# Tuning an antibody Fv against a DsrE/DsrF-like protein

The target is a DsrE/DsrF-like family protein from Cytophagales: MKRSFLLTLFLIFGLGATWAQNNKTKQHKVVIQLTTPDTAAYRALSKQLNNLISVWKDADVVVVVHNKGINMLKKNTSNVSEEIKQLSGRGVKFLACEFTMQQQKLTKEDMLEGIFYTPYGLIEIITRQENGYHYLKGGF

The starting Fv, numbered sequentially along each chain: VH: QVQLQESGPGLVKPSQTLSLTCTVSGYSIDSGNQWNWIRQHPGKGLEWIGYISPTGRTNYNPSLKSRVTISRDTSKNQFSLKLSSVTAADTAVYYCARLAFPFGYWGQGTLVTVSS VL: DVVMTQSPLSLPVTLGQPASISCRSSQSLLYYYGIIYLEWFQQRPGQSPRLLIYGASSRASGVPDRFSGSGSGTDFTLKISRVEAEDVGVYYCYQSSQGTGTFGQGTKLEIK

Predicted structure:
Amino acid sequence: MKRSFLLTLFLIFGLGATWAQNNKTKQHKVVIQLTTPDTAAYRALSKQLNNLISVWKDADVVVVVHNKGINMLKKNTSNVSEEIKQLSGRGVKFLACEFTMQQQKLTKEDMLEGIFYTPYGLIEIITRQENGYHYLKGGF
Amino acid sequence: QVQLQESGPGLVKPSQTLSLTCTVSGYSIDSGNQWNWIRQHPGKGLEWIGYISPTGRTNYNPSLKSRVTISRDTSKNQFSLKLSSVTAADTAVYYCARLAFPFGYWGQGTLVTVSS
Amino acid sequence: DVVMTQSPLSLPVTLGQPASISCRSSQSLLYYYGIIYLEWFQQRPGQSPRLLIYGASSRASGVPDRFSGSGSGTDFTLKISRVEAEDVGVYYCYQSSQGTGTFGQGTKLEIK
């Protein structure tokens, strides 16, 4: 009886220490999808991103922009170009969907500086989630 | 604008610890991105030393890892390099930098000579 | 460790002519998330390096459009469509795909 209890306590104690050690350095990983042409959604997303990275300063935040949301990242349509510059400087990555750009006949010269590109926005979002990113719908 | 400036002793004796500080202006070091140290030996190419993140996470060049510590002082908006047990092989120009993603900023570099 | 190998190491070019610099990684630089962690830096004589290209193919702010980057996987190229006198210097590729950084050896571009 006493020997069994001591062995059980030792094993539980050892497992607990292992679990705590393995969880110490988890980085928050977020993929955000933006598809709307609504410029108020771009301002709302910019505020939400500022709040998020102020709380989790090392968060790996990726914003995937496709469909009509591409207007957030175009020079002639974005109402948040300065916010994107500041957020990018804080490590937030904005990804323009190249398939959307092809469909709208856009080139990289039409796009804001300091952004990234992905071939297919939906595939990017799926593969991010498969690799531990939490999904959020952007804009609201 | 964002500017980086290295400071520290230009001469270090063998077996001592090389200690450099990077002062960042125009941007808070705890507001994003990775803050890097890079060195360049005389007449040679660039060698990445390591980085520190806004929350203090570090990653180091495996060949230097046992001798390198990168730290930060957010109240002074500075991050620092310590390289222990130096030899003449550690003589180099040392840069602090924000390398990429999407903007790269480099300090002007400071020469550190390891000599008796 | 990811090894970055540049070719050529020395590149004499006539003014106005194109130049091409290769960079090869010992491992694929994971084109998994649409971001390739491959950068090109330029170091002019007596100056600090500056970013030219990020994400393998995107020009950094203020970089002339005669500079272009391409490639994926293990093979990457920096091209200068018409070399100018101000392009003299050493060019480095850099990768950070696995959390640690590695520079290529550098390619010294000179005017013939």

All structures and outcomes here are unverified predictions from a structural model, not measurements.

## 1. Light-chain S58N

For the binder carrying light-chain S58N, predicted association with the target is favored over the starting design. The original serine, in CDR-L2, only grazes target K108, I115 and Y117. Asparagine hydrogen-bonds to K108 and rests against Y117.

The longer side chain probably closes a gap, and its amide suits a lysine partner. Light-chain Y31 and Y33 give up contacts with target P119 and R128, respectively, but the design comes out ahead and becomes the baseline.

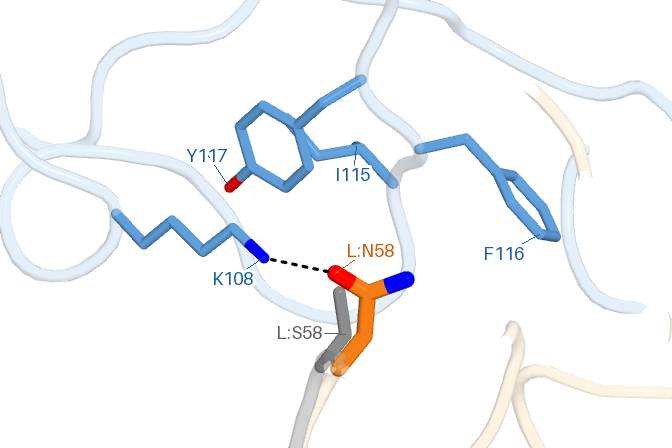
Light-chain S58N, with the old side chain in gray, the new one in orange, and target K108, I115, F116 and Y117 in blue. Only one of the repeated predictions is pictured each time, with dashes for its possible hydrogen bonds; the description keeps to bonds found in a majority of the models.

## 2. Heavy-chain G56S

With heavy-chain G56S in place, the target is predicted to be engaged better than by the baseline. Neither glycine nor serine at this CDR-H2 position keeps a steady contact with the target, so direct contacts do not explain the gain.

Nearby, heavy-chain R57 now leans on target T25 and heavy-chain D30 on target K57, while light-chain Y33 returns to target R128. Serine allows fewer backbone shapes than glycine and may steady the loop. G56S joins the baseline.

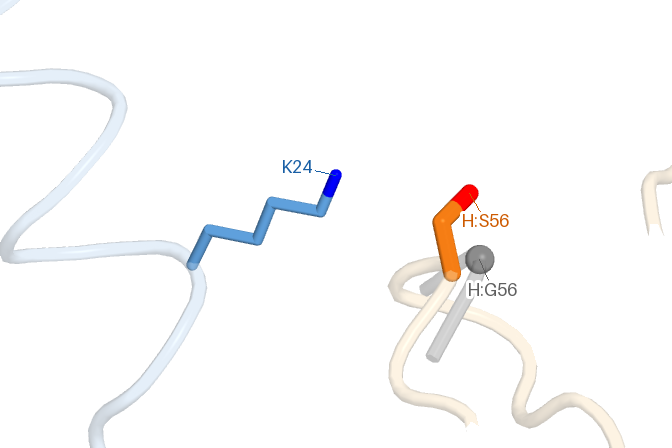
Heavy-chain G56S, shown with target K24.

## 3. Heavy-chain N33S and S53P, light-chain Y32I

The modeled complex suggests that heavy-chain N33S and S53P with light-chain Y32I greatly loosen binding relative to the baseline. The model cannot place this design reliably, so only the old contacts can guide us.

Heavy-chain N33 in CDR-H1 hydrogen-bonds to the backbone of target G89, and heavy-chain S53 in CDR-H2 to target D58. Light-chain Y32 in CDR-L1 merely brushes target E124 and T127. A shorter serine might fall short of G89, and proline has no hydroxyl to offer D58, but no single replacement can be blamed. None is kept.

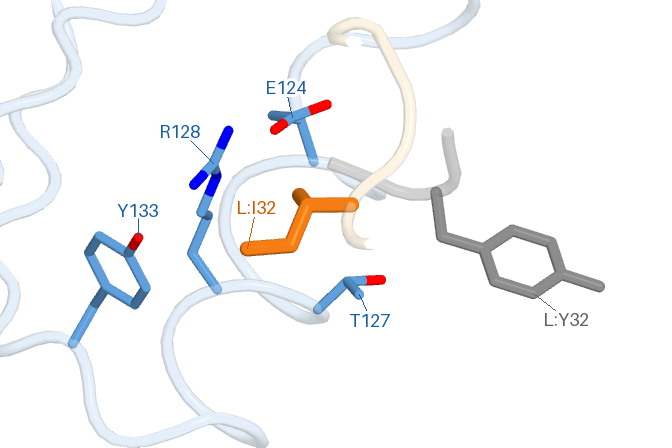
Light-chain Y32I laid onto the earlier design's pose, with target E124, T127, R128 and Y133.

## 4. Heavy-chain N33Y and R98K, light-chain Y32L

On this prediction, heavy-chain N33Y and R98K with light-chain Y32L would make binding stronger than the baseline's. Heavy-chain position 33 trades its hydrogen bond to the target G89 backbone for a ring lying against G91. In CDR-H3, R98 makes only faint contact with G89 in the baseline, whereas lysine hydrogen-bonds to that backbone.

Light-chain L32 settles against target R128 and N131, taking over packing from light-chain Y33, which now reaches P119. Light-chain Y31 gains contact with target R128 and a hydrogen bond to Y133, while light-chain I35 leaves target K93. This design alone cannot divide the credit, and all three replacements enter the baseline.

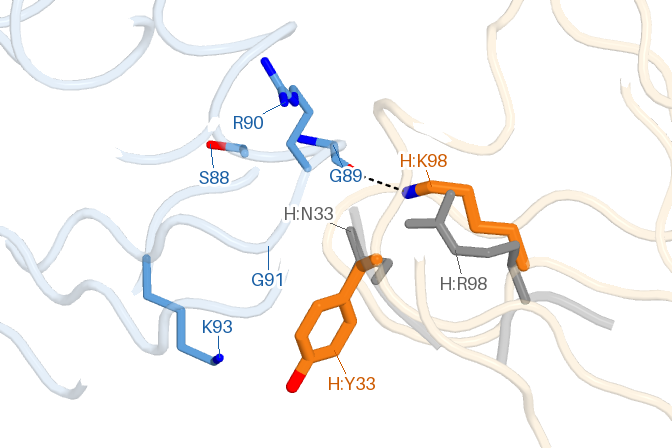
Heavy-chain N33Y and R98K, with target S88, G89, R90, G91 and K93.

## 5. Heavy-chain Y33N

For the binder carrying heavy-chain Y33N, modeled association is disfavored relative to the baseline. The tyrosine's contact with target G91 gives way to an asparagine that only skims G89, R90 and G91, without recovering its old hydrogen bond. Light-chain Y31 also loses its hold on target R128 and Y133.

This reversion shows that the tyrosine contributes in the current setting. Glycine leaves the target's backbone exposed, and a flat ring probably covers that surface better than a small amide. Heavy-chain Y33 stays.

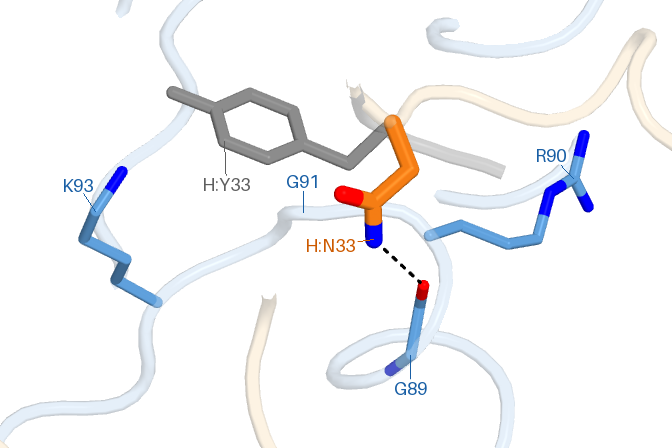
Heavy-chain Y33N, with target G89, R90, G91 and K93.

## 6. Heavy-chain K98R

With heavy-chain K98R in place, the target is predicted to be engaged far worse than by the baseline. Lysine's hydrogen bond to the target G89 backbone disappears, and arginine finds no lasting partner on the target. Light-chain Y31 and Y33 also lose contacts with target Y133 and E124, respectively.

Both side chains are positive, so shape is the likely difference. Arginine does bond to G89 in the starting design, but among its present neighbors, lysine's compact tip seems to fit better. The baseline keeps K98.

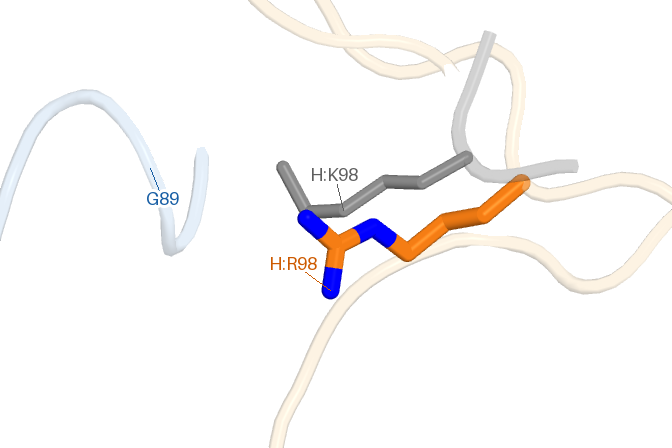
Heavy-chain K98R, shown with target G89.

## 7. Heavy-chain Y27R

The modeled complex suggests that heavy-chain Y27R, versus the baseline, loosens binding. This CDR-H1 tyrosine hydrogen-bonds to the backbone of target G89, while arginine makes only glancing contact with Q86, G89 and R90.

Arginine can donate hydrogen bonds too, but a rigid ring probably holds its donor in place better than a flexible chain does. A positive charge may also be unwelcome near target R90. The replacement is dropped.

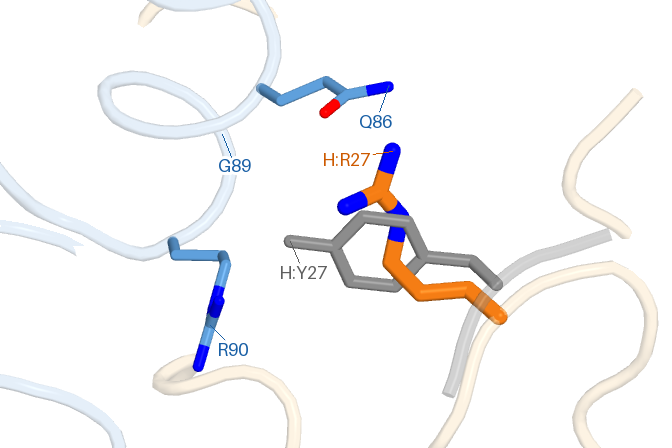
Heavy-chain Y27R, with target Q86, G89 and R90.

## 8. Heavy-chain Y33R and P102F, light-chain Y33F

On this prediction, heavy-chain Y33R and P102F with light-chain Y33F would make binding much weaker than the baseline's. Heavy-chain R33 still lies on target G91, but brings its positive charge close to target K93. Heavy-chain F102 in CDR-H3 meets target S88 and G114 just as proline does, so its bulk buys no new partner.

In CDR-L1, light-chain Y33 sits against target P119, I123, E124 and T127, while phenylalanine shifts to T127, R128, N131 and Y133. Charge repulsion, an altered CDR-H3 and this displaced ring could each contribute. The baseline is unchanged.

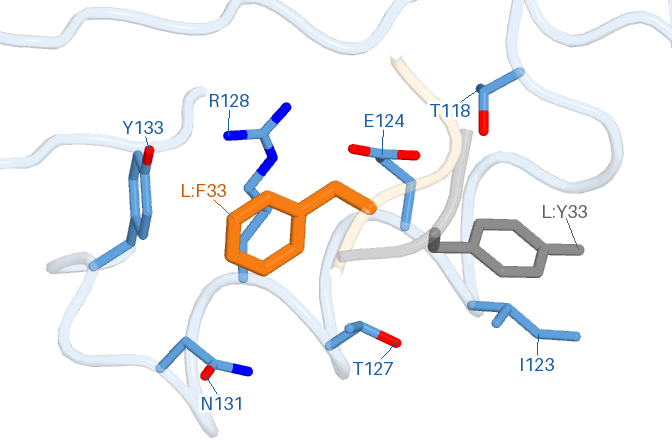
Light-chain Y33F, with target T118, I123, E124, T127, R128, N131 and Y133.

## 9. Light-chain Y54F

For the binder carrying light-chain Y54F, predicted association is strongly disfavored relative to the baseline. This framework tyrosine lies across target G114, I115 and F116 and hydrogen-bonds to the backbone of G114 and I115. Phenylalanine keeps the packing but loses the bonding.

The only chemical difference is a hydroxyl, which appears to anchor the binder to this target loop. Without it, polar backbone groups may be covered with no partner. Y54 remains.

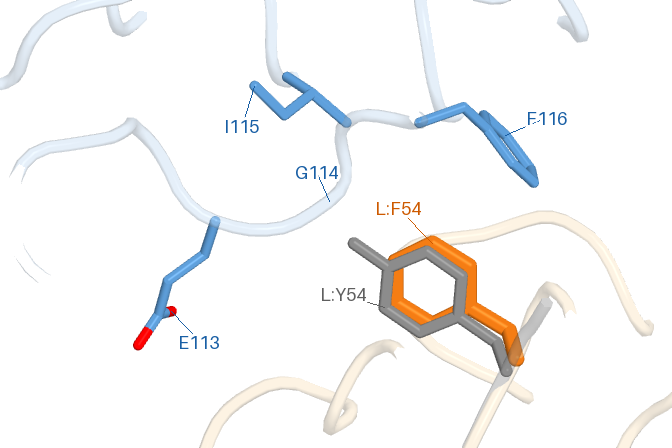
Light-chain Y54F, with target E113, G114, I115 and F116.

## 10. Light-chain Y33F

With light-chain Y33F alone in place, the target is predicted to be engaged worse than by the baseline. The ring keeps target T127 but loses P119, I123 and E124, and neighboring light-chain Y31 lets go of target R128 and Y133.

The tyrosine shows no hydrogen bond here in the baseline, though its polar tip may help orient the ring. The setback is smaller than in design 8, suggesting that one or both heavy-chain replacements added to that loss. The tyrosine is retained.

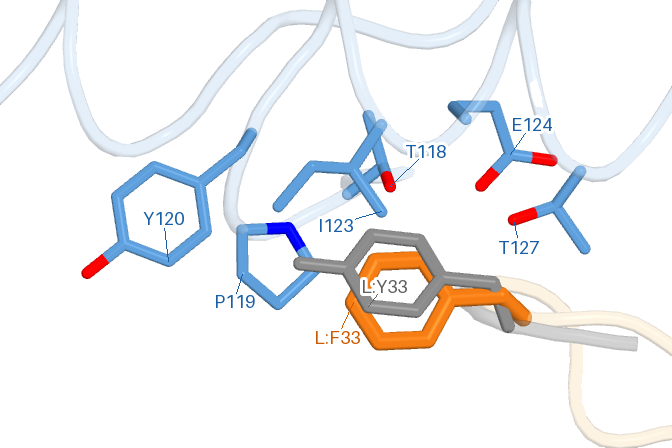
Light-chain Y33F, with target T118, P119, Y120, I123, E124 and T127.

## 11. Heavy-chain S31T

The modeled complex suggests that heavy-chain S31T leaves binding about the same as the baseline's. In CDR-H1, serine nestles against target R90 and hydrogen-bonds to it through the binder's backbone. Threonine keeps the packing without the bond, and heavy-chain R57 loses contact with target T25 and Q27.

There seems to be room for an extra methyl group, and evidently not every lost contact carries a clear cost. With nothing gained, S31 stays.

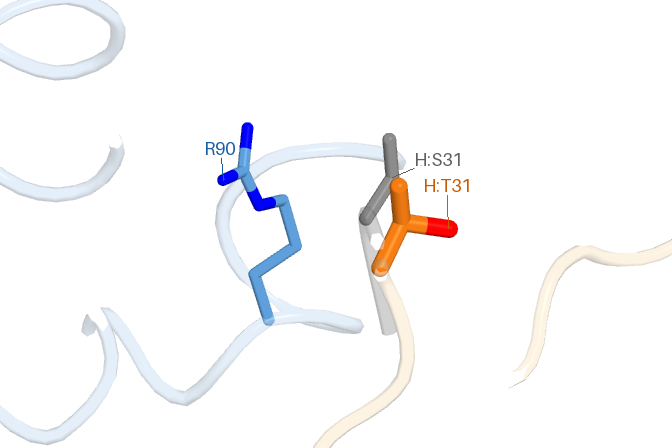
Heavy-chain S31T, shown with target R90.

## 12. Light-chain Y54L

On this prediction, light-chain Y54L would make binding much weaker than the baseline's. Leucine touches only target G114, giving up tyrosine's packing on I115 and F116 as well as its hydrogen bonding to the target backbone.

Phenylalanine and leucine both lack the hydroxyl, and both fare badly whether or not the ring survives. Hydrophobic contact alone therefore seems insufficient here, and the baseline keeps Y54.

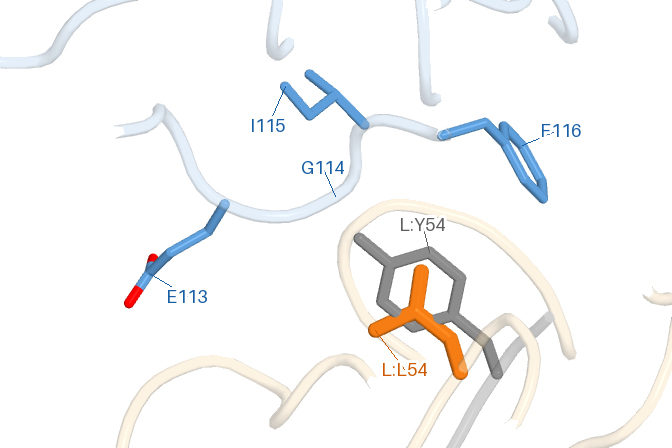
Light-chain Y54L, with target E113, G114, I115 and F116.

## 13. Heavy-chain S31W and F101Q, light-chain G34V

For the binder carrying heavy-chain S31W and F101Q with light-chain G34V, modeled association is heavily disfavored relative to the baseline. No dependable binding arrangement emerges, so the new contacts are unknown.

In the baseline, heavy-chain S31 meets target R90, heavy-chain F101 in CDR-H3 rests on target F116, and the backbone of light-chain G34 in CDR-L1 hydrogen-bonds to target E124. Tryptophan and valine may crowd sites that hold small residues, while glutamine gives up an aromatic pairing. These effects cannot be separated, and all three replacements are discarded.

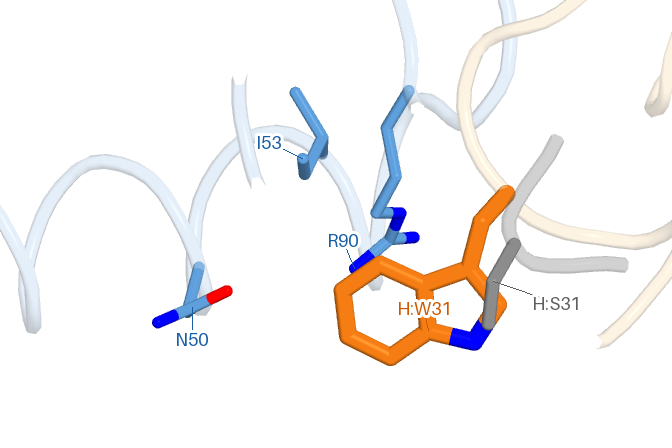
Heavy-chain S31W laid onto the earlier design's pose, with target N50, I53 and R90.

## 14. Light-chain G34A

With light-chain G34A in place, the target is predicted to be engaged worse than by the baseline. Alanine touches target T118, but glycine's backbone hydrogen bond to E124 is gone. Light-chain Y33 also loses target P119, and light-chain Y31 loses R128 and Y133.

Even a methyl group may shift CDR-L1 or disfavor a backbone shape that glycine adopts easily. Valine could have posed the same problem in design 13. G34 is kept.

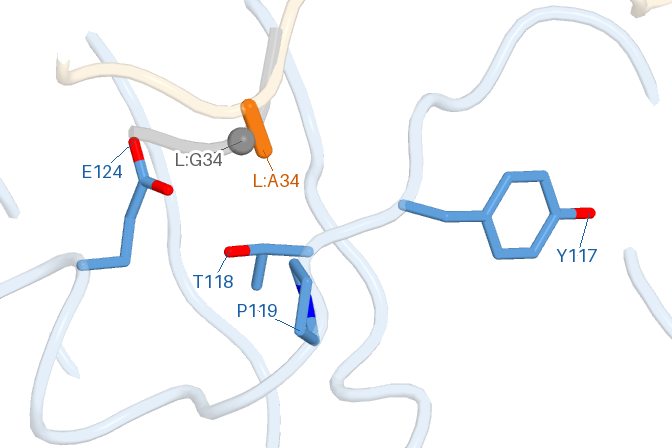
Light-chain G34A, with target Y117, T118, P119 and E124.

## The best design

Design 4 is the best overall, with a confidently modeled interface and much better predicted binding than the start. It carries heavy-chain N33Y, G56S and R98K, and light-chain Y32L and S58N.

Its sequence is: VH: QVQLQESGPGLVKPSQTLSLTCTVSGYSIDSGYQWNWIRQHPGKGLEWIGYISPTSRTNYNPSLKSRVTISRDTSKNQFSLKLSSVTAADTAVYYCAKLAFPFGYWGQGTLVTVSS VL: DVVMTQSPLSLPVTLGQPASISCRSSQSLLYLYGIIYLEWFQQRPGQSPRLLIYGASNRASGVPDRFSGSGSGTDFTLKISRVEAEDVGVYYCYQSSQGTGTFGQGTKLEIK

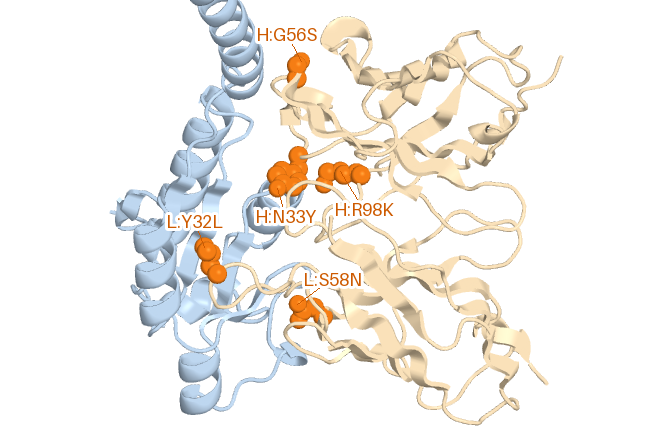
The whole final complex, with the target in pale blue, the binder in pale orange, and side chains that differ from the start as orange spheres.

## What this target wants

The predictions favor side chains that meet the target's exposed backbone precisely. Around target G89 and G91, that means heavy-chain Y27 and K98 as hydrogen-bond donors and heavy-chain Y33 as a flat cover. Along target G114 to F116, it means light-chain Y54, hydroxyl included.

In CDR-L1, they favor tyrosine at light-chain 33 against target P119 and the neighboring helix, and glycine at 34 beside target E124. Light-chain L32 fits against target R128 and N131, though it is never tested alone. Light-chain N58 supplies an amide for target K108, heavy-chain S56 seems to help indirectly, and heavy-chain 31 accepts serine or threonine.

The best model also pairs heavy-chain D30 with target K57, heavy-chain S53, T55 and R57 with target D58, and heavy-chain F101 with target F116, although no design isolates their value.

The predictions argue against arginine at heavy-chain 27 or 98, asparagine at heavy-chain 33 beside K98, removing the hydroxyl at light-chain 33 or 54, and adding bulk at light-chain 34. More tentatively, they discourage positive charge close to target K93.